# Shaping an antibody Fv against a Rho-binding antiterminator

The target is the Rho-binding antiterminator from Bacteroidota: MDHYQPISCDFYDELEARATLRRSCPIEFRDASGQVQTTEAVIKDLYIRSKVEYMLLSTGLDIRLDHLISVDGKPLPKAC

The starting Fv, with its heavy (H:) and light (L:) chains each numbered sequentially: VH: EVTLKESGPALVKPTQTLTLTCTFSGFSLTTSISEVGWIRQPPGKALEWLANIAGNDKKYYNPSLKNRLTISKDTSKNQVVLTMTNMDPVDTATYYCARVQLVFFYVWGQGTMVTVSS VL: DIQMTQSPSSLSASVGDRVTITCLASEDIDGYLAWYQQKPGKAPKLLIYAASLLQSGVPSRFSGSGSGTDYTLTISSLQPEDFATYYCQQTDDLPLTFGGGTKVEIK

Computed backbone of the complex, before any changes:
């Protein structure tokens, strides 16, 4: 699903905290094919491109925030 | 828990410069997307956006007030500072700082009333 | 600049009523719209973001809808704590702009 939905503002602050700590943590997400992936990485930045929110990982991977499943064991709240 | 609190003078004379400080806790202002903004509301009137600042120090100003506004931050103190020059009685308002996600103001400070009069 | 026209400017309603507030943008804002509630002497509180997404902790009787230039905030069954002023805000382009507000009063 390519339409972007902003994530919960509360979860956004959890991501900002993790990026500030600069510690490697497990990140679970859906890739472009819809498959669940898990990686261990540091969050290098959170940014906006064309009104879509992204996470930049230490591995060089960019993840749309609405494709995240969990960060550091904390699951994303369901949209709506 | 995310909180923000505005501080500064309650009374300013015309032509003086207003300096307001937003002290926040419960979040960091470090990444490109993390922002704090300032909004004001004259008594009994609508809200007016003033300025935003991002963790990467990118700054955004309401162009109608751009020549009068300066926004800055001190992330070591969890503070954002707004300066507004050449104050006039029409600038009398409650001034709010707020936490921003994707330009939504999702947590607001309690506000501080600033009166501009002789 | 994107102008936001909010209607009505005020309304009177009874507890239990369905209330609808409209916000009209001067150009297409593609669903980039927020709704805020403000009680006297208090800061605004975010209710709805991205036109239709409910902020955490906001009762489900609040809903947002719309597209293009026309947006609506609906309170399905008005409660005593809902008497307040409501503002829309476009979040599509700078400068960020707010509607003039809608005051909801007890009948």
């Amino acid at each position: 699903m390519d339409h972007y939905q902003p994530i919960s503002c509360d979860f956004y602050d959890e991501l900002e905290a993790r990026a500030t700590l600069r510690r490697s943590c497990p990140i679970e997400f859906r890739d472009a094919s819809g498959q669940v992936q898990t990686t261990e990485a540091v969050i290098k930045d959170l940014y906006i491109r064309s009104k879509v929110e992204y996470m930049l990982l230490s591995t060089g991977l960019d993840i749309r925030l609405d494709h995240l499943i969990s960060v550091d064991g904390k699951p994303l709240p369901k949209a709506c | 828990e995310v909180t923000l609190k505005e501080s500064g003078p309650a009374l300013v004379k015309p032509t003086q410069t207003l300096t307001l400080t937003c002290t926040f806790s419960g979040f960091s202002l470090t990444t490109s997307i993390s922002e704090v903004g300032w909004i004001r509301q004259p008594p009994g009137k609508a809200l007016e956006w003033l300025a935003n600042i991002a963790g990467n120090d990118k700054k955004y100003y309401n162009p109608s007030l751009k020549n009068r506004l300066t926004i800055s931050k001190d992330t070591s103190k969890n503070q954002v500072v707004l300066t507004m020059t050449n104050m006039d009685p029409v600038d009398t308002a409650t001034y709010y700082c707020a936490r921003v996600q994707l330009v939504f103001f999702y947590v607001w400070g309690q506000g501080t009333m600033v009166t501009v009069s002789s | 600049d994107i102008q936001m026209t909010q209607s009505p400017s005020s309304l009177s309603a009874s507890v239990g009523d369905r209330v609808t507030i409209t916000c009209l943008a001067s150009e297409d804002i593609d669903g980039y719209l927020a709704w805020y509630q403000q009680k006297p002497g208090k800061a605004p509180k975010l209710l709805i973001y991205a036109a239709s997404l409910l902020q955490s902790g906001v009762p489900s009787r609040f809903s947002g809808s719309g597209s293009g230039t026309d947006y609506t905030l609906t309170i399905s069954s008005l409660q005593p704590e809902d008497f307040a002023t409501y503002y829309c805000q476009q979040t599509d382009d700078l400068p960020l702009t707010f509607g003039g507000g809608t005051k909801v009063e007890i009948k």

Every structure here is computed, and every outcome comes from comparing modelled interfaces, not from measurement.

## Heavy and light chain loops

Trial 1. Is H:S34T/L:A50E, in CDR-H1 and CDR-L2, expected to be favourable or unfavourable for binding?

Prediction: Strongly unfavourable. H:Ser34 starts out hydrogen bonded to target Glu16, and L:Ala50 rests on target Pro6. The edited Fv cannot be placed on the target with confidence, so there are no new contacts to interpret, and neither edit can be singled out. The starting design remains the baseline, the best design so far.

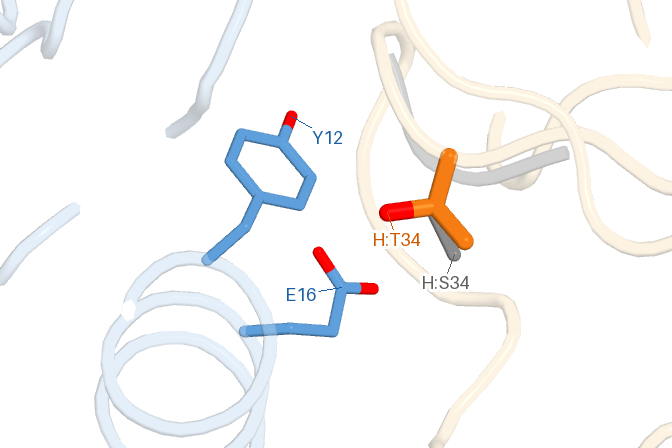
H:S34T near target Tyr12 and Glu16, with the old side chain in gray, the new one in orange and target residues in blue. Each close-up shows one of several predicted models, with close polar atoms joined by dashes; a bond that most other predictions lack is treated as absent in the text.

Trial 2. Would H:V103N, in CDR-H3, make the modelled binding worse or better?

Prediction: Better. Neither valine nor the more polar asparagine keeps a steady contact with the target. Elsewhere H:Ser28 comes to lie against target Glu16, but the contacts do not really explain the gain. The edit enters the baseline.

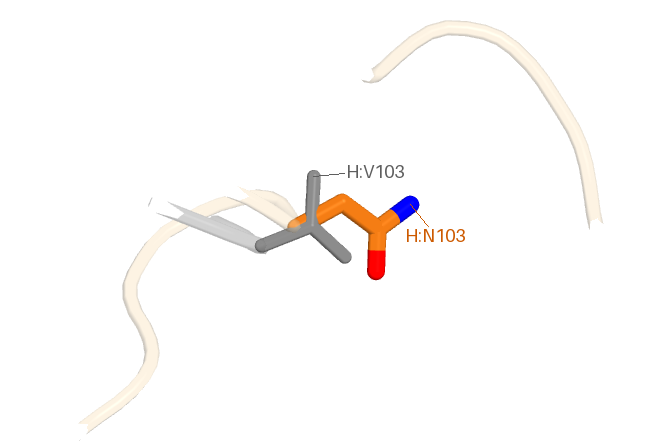
H:V103N, with no target residue near enough to be drawn.

## CDR-H1 and the target's helix and strand

Trial 3. Does H:I33S reduce the predicted affinity?

Prediction: No, it raises it. Isoleucine lies against target Tyr12, Leu46, Tyr47, Ile48 and Glu53. Serine keeps the backbone pairing with Leu46 and the contacts with Tyr47 and Ile48, while its hydroxyl bonds to Tyr12 and the Leu46 backbone. H:Thr31 and H:Ser34 also gain hydrogen bonds to target Tyr12. Hydrophobic as this patch looks, it seems to reward a small side chain that satisfies its polar groups. The edit is carried forward.

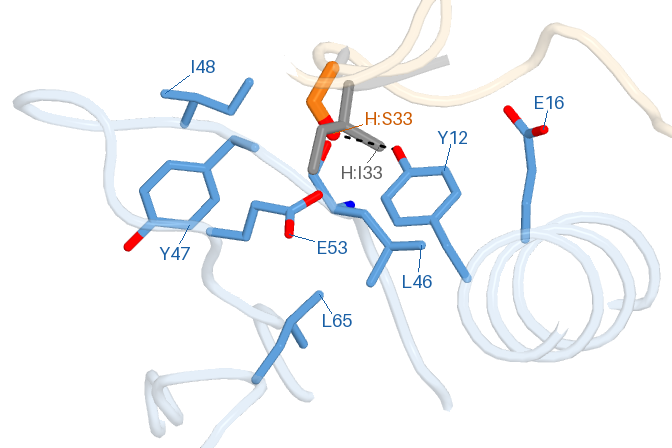
H:I33S among target Tyr12, Leu46, Tyr47, Ile48 and Glu53.

Trial 4. Is H:F27R deleterious to the computed binding?

Prediction: Yes, severely. H:Phe27 only grazes target Asp13 and Glu16. Arginine reaches Asp13 and Ala17 of the target helix and bonds to the Asp13 backbone, but forms no salt bridge, and H:Ser28 loses target Glu16 and Thr20. Phenylalanine here often supports the fold of CDR-H1, so the cost may lie in the loop's shape. The baseline stands.

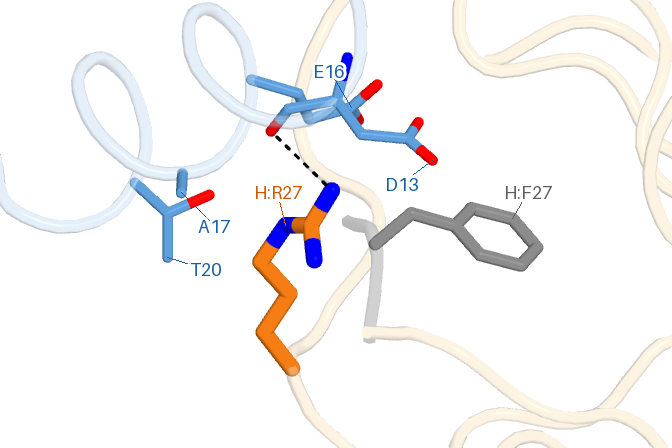
H:F27R with target Asp13, Glu16, Ala17 and Thr20, the old binder overlaid on the new pose.

Trial 5. Is predicted binding preserved, improved or reduced following H:L29D?

Prediction: Greatly reduced. Leucine makes only glancing contact with target Glu16, and aspartate makes no lasting contact at all. Next door, H:Thr30 loses hydrogen bonds to target Glu16 and Thr20. Leucine probably anchors the loop in the antibody's core, a job for which a charged side chain is poorly suited. The baseline keeps H:Leu29.

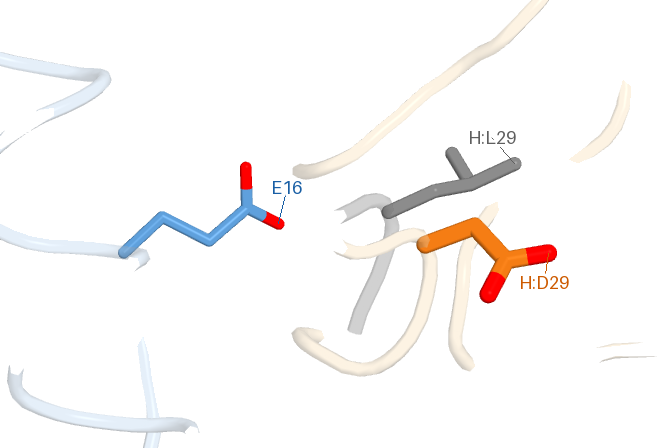
H:L29D with target Glu16.

## CDR-H3 and its target neighbours

Trial 6. Should we expect H:F104L to be favourable or unfavourable for binding?

Prediction: Unfavourable. The phenylalanine ring sits against target Cys9, whereas leucine finds no steady partner, and L:Leu53 loses its contact with target Pro6. Hydrophobicity alone appears insufficient without the reach or flat face of a ring. The edit is dropped.

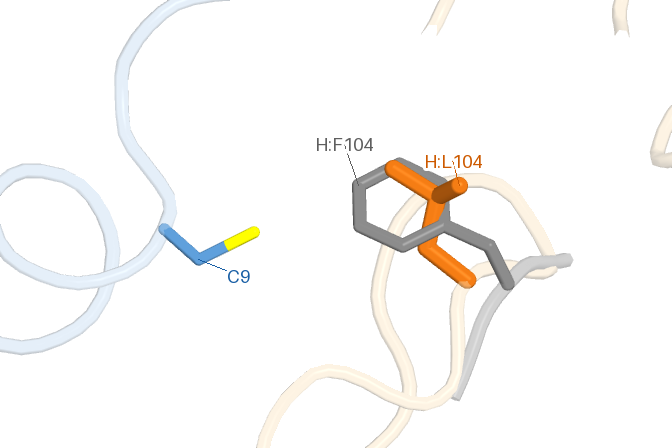
H:F104L with target Cys9.

Trial 7. Would H:R99Y make the modelled binding worse or better?

Prediction: Much worse. H:Arg99 forms salt bridges with target Asp13 and Glu16, while tyrosine merely brushes those acids and Tyr12. The H:Thr31 backbone also loses its bond to target Glu16. This acidic face of the helix seems to need a positive partner, which a neutral ring cannot supply. Arginine stays.

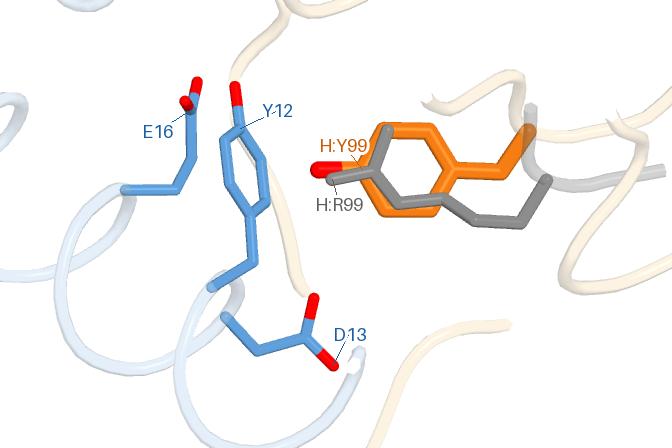
H:R99Y with target Tyr12, Asp13 and Glu16.

Trial 8. Does H:L102W reduce the predicted affinity?

Prediction: No, it leaves it about as it is. Leucine touches target Pro6, Ile48 and Glu53. Tryptophan keeps these, adds Tyr4 and Lys51, and bonds to the Lys51 backbone. However, H:Gln101 trades its hydrogen bond with target Glu53 for one with Asp13. Gains and rearrangements may cancel, and a wider footprint need not be a better one. The baseline keeps leucine.

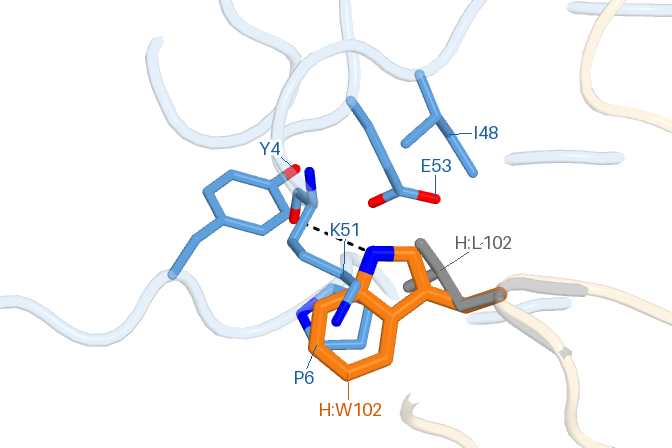
H:L102W among target Tyr4, Pro6, Ile48, Lys51 and Glu53.

Trial 9. Is H:F104W deleterious to the computed binding?

Prediction: No, it is roughly neutral. The ring's contact moves from target Cys9 to Pro6. H:Tyr106 settles against target Asp13, while H:Ser28 lets go of target Glu16 and Thr20. Taken with the leucine result, this suggests that either aromatic ring can serve here. Phenylalanine is retained.

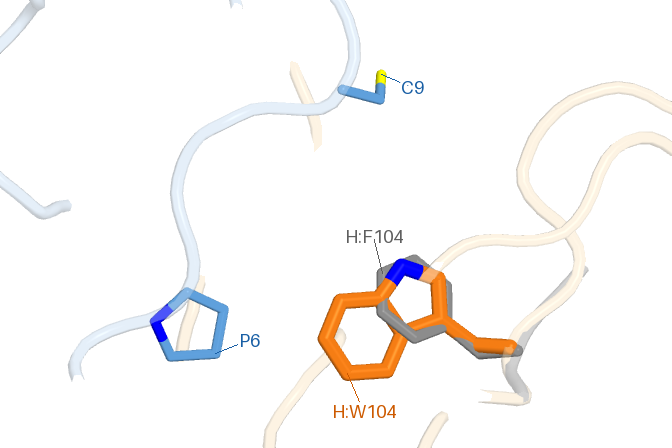
H:F104W with target Pro6 and Cys9.

## Around target Tyr12 and Glu16

Trial 10. Is predicted binding preserved, improved or reduced following H:S34K in CDR-H1?

Prediction: Greatly reduced. H:Ser34 bonds to target Tyr12 through its backbone and to Glu16 through its hydroxyl. Lysine presses against both without those bonds and makes a salt bridge to target Asp13. Its charge suits the helix, so its bulk is the likelier problem. The baseline is unchanged.

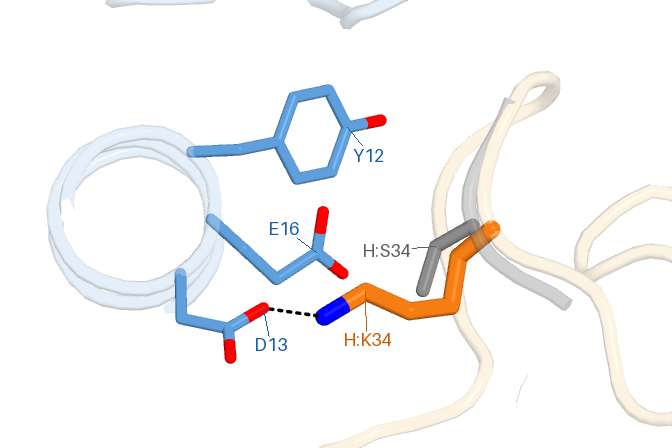
H:S34K with target Tyr12, Asp13 and Glu16.

Trial 11. Is H:S34L/L:Y49V, in CDR-H1 and the light chain framework, expected to be favourable or unfavourable for binding?

Prediction: Strongly unfavourable. H:Leu34 lies against target Tyr12 and Glu16 but lacks serine's hydrogen bonds. L:Tyr49 rests on target Pro6, which the shorter valine hardly reaches. Crowding at one site and a gap at the other could both contribute, and this trial cannot separate them. Neither edit is kept.

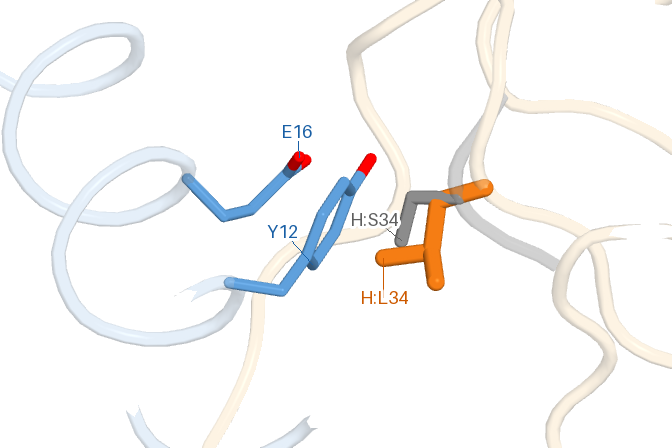
H:S34L with target Tyr12 and Glu16.

Trial 12. Would H:S34D make the modelled binding worse or better?

Prediction: Worse. Aspartate preserves the backbone bond to target Tyr12, but puts a negative charge beside Glu16, where serine offers a hydrogen bond. Repulsion is a plausible cause. The loss is milder than with lysine, hinting that size matters even more than charge here. The baseline holds.

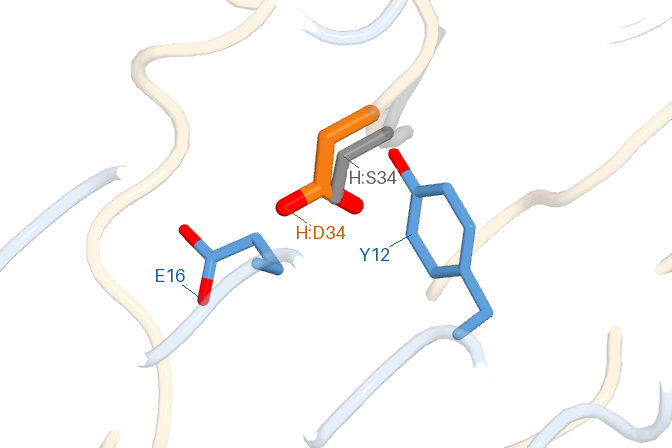
H:S34D with target Tyr12 and Glu16.

Trial 13. Does H:S34G/H:Q101R, spanning CDR-H1 and CDR-H3, reduce the predicted affinity?

Prediction: No, it raises it. H:Gly34 gives up the bond to target Glu16 but retains the backbone bond to Tyr12. H:Gln101 touches target Cys9 and Tyr12 and hydrogen bonds to Glu53. Arginine stays on Tyr12, makes a salt bridge with Glu53 and bonds to the backbone of target Ile7.

L:Tyr49 now bonds to that backbone too, while H:Ser28 largely withdraws from the helix. The new charge pair may help, and glycine fits the idea of a cramped site, but neither edit is tested alone. Both join the baseline.

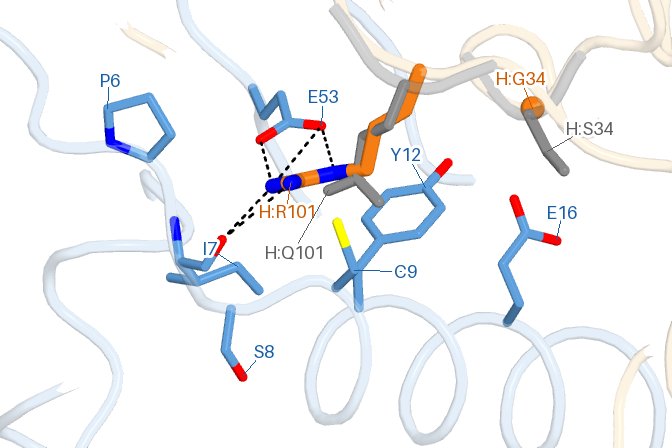
H:S34G/H:Q101R with target Ile7, Cys9, Tyr12, Glu16 and Glu53.

## CDR-H1, from the strand edge to target Thr20

Trial 14. Is H:S33V deleterious to the computed binding?

Prediction: Yes, deleterious. Valine keeps the backbone pairing with target Leu46 and touches the same residues as the original isoleucine. It cannot make serine's hydroxyl bonds to target Tyr12 and the Leu46 backbone. Both branched hydrophobic residues thus trail serine, which supports the inference that those bonds matter. Serine stays.

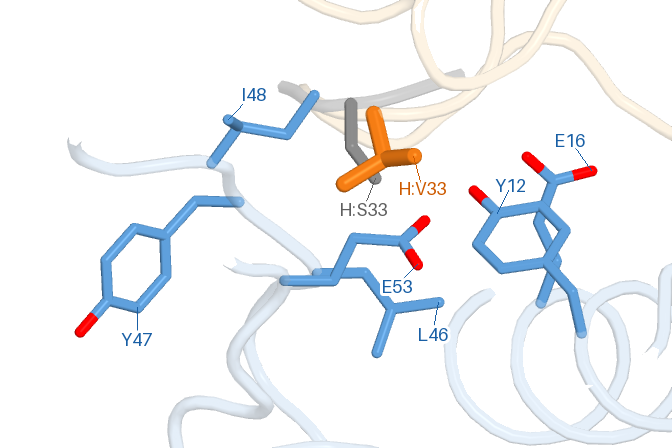
H:S33V among target Tyr12, Leu46, Tyr47, Ile48 and Glu53.

Trial 15. Is predicted binding preserved, improved or reduced following H:T31N/H:S32H?

Prediction: Greatly reduced. Like threonine, H:Asn31 bonds to target Glu16 and touches Leu46, though it no longer nestles against Glu16. H:His32 retains serine's bonds to target Asp45 and Leu46 and its contact with Tyr47, and also leans on Asp45. Such small differences do not explain so large a loss, and either edit could be responsible. Both are dropped.

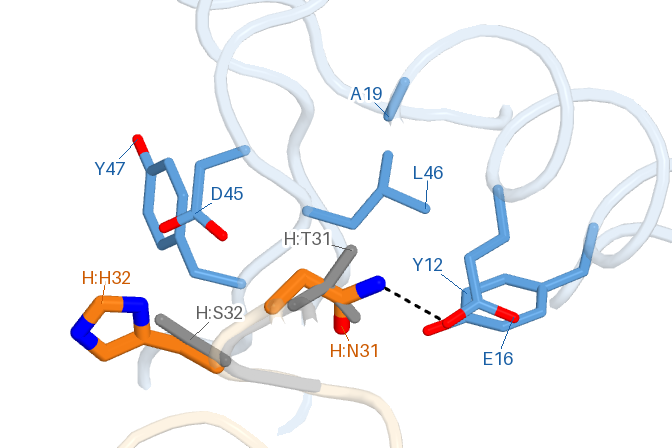
H:T31N/H:S32H with target Glu16, Asp45, Leu46 and Tyr47.

Trial 16. Should we expect H:S28L to be favourable or unfavourable for binding?

Prediction: Neither; it looks neutral. In this baseline, serine only skims target Glu16 and Thr20. Leucine rests on Thr20, but the contact is apparently too peripheral to matter. The baseline keeps serine.

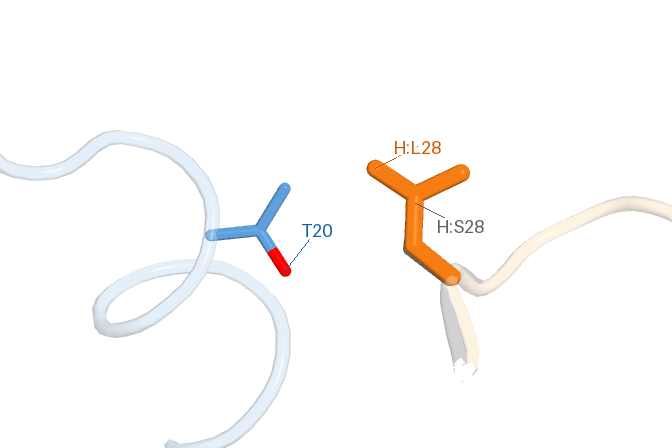
H:S28L with target Thr20.

## The whole interface

The best design overall comes from trial 13 and carries H:I33S/H:S34G/H:Q101R/H:V103N. It is predicted to bind far better than the starting Fv, with a confidently modelled interface.

Its sequence: VH: EVTLKESGPALVKPTQTLTLTCTFSGFSLTTSSGEVGWIRQPPGKALEWLANIAGNDKKYYNPSLKNRLTISKDTSKNQVVLTMTNMDPVDTATYYCARVRLNFFYVWGQGTMVTVSS VL: DIQMTQSPSSLSASVGDRVTITCLASEDIDGYLAWYQQKPGKAPKLLIYAASLLQSGVPSRFSGSGSGTDYTLTISSLQPEDFATYYCQQTDDLPLTFGGGTKVEIK

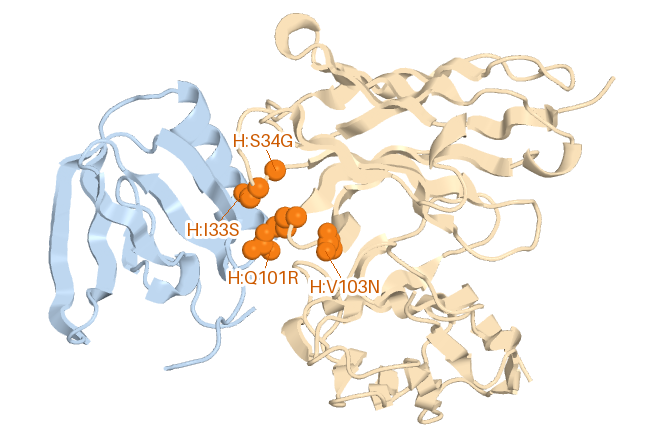
The final complex, with the target in pale blue, the binder in pale orange and the side chains that differ from the start as orange spheres.

What, then, does this target want? In CDR-H1, the predictions favour compact residues: H:Thr31 bonding to target Glu16, H:Ser32 and H:Ser33 pairing with the strand at target Leu46, and glycine or serine at H:34 beside target Tyr12. In CDR-H3, they favour positive charges opposite the target's acids, H:Arg99 at Glu16 and H:Arg101 at Glu53, the latter tested only alongside H:Gly34. They accept leucine or tryptophan at H:102, prefer an aromatic ring at H:104, and favour H:Asn103 for reasons the contacts leave open.

The modelled interface also draws on H:Tyr106 at target Cys9 and Asp13, L:Tyr49 at target Pro6 and Ile7, and L:Tyr32 and L:Asp92 at target Lys51, though no trial isolates their roles.

The predictions disfavour branched hydrophobic residues at H:33, bulk or negative charge at H:34, the combination of H:Asn31 and H:His32, and exchanging H:Arg99 for a neutral ring. They also warn against putting charges in place of H:Phe27 or H:Leu29, which scarcely meet the target but probably hold their loop in shape.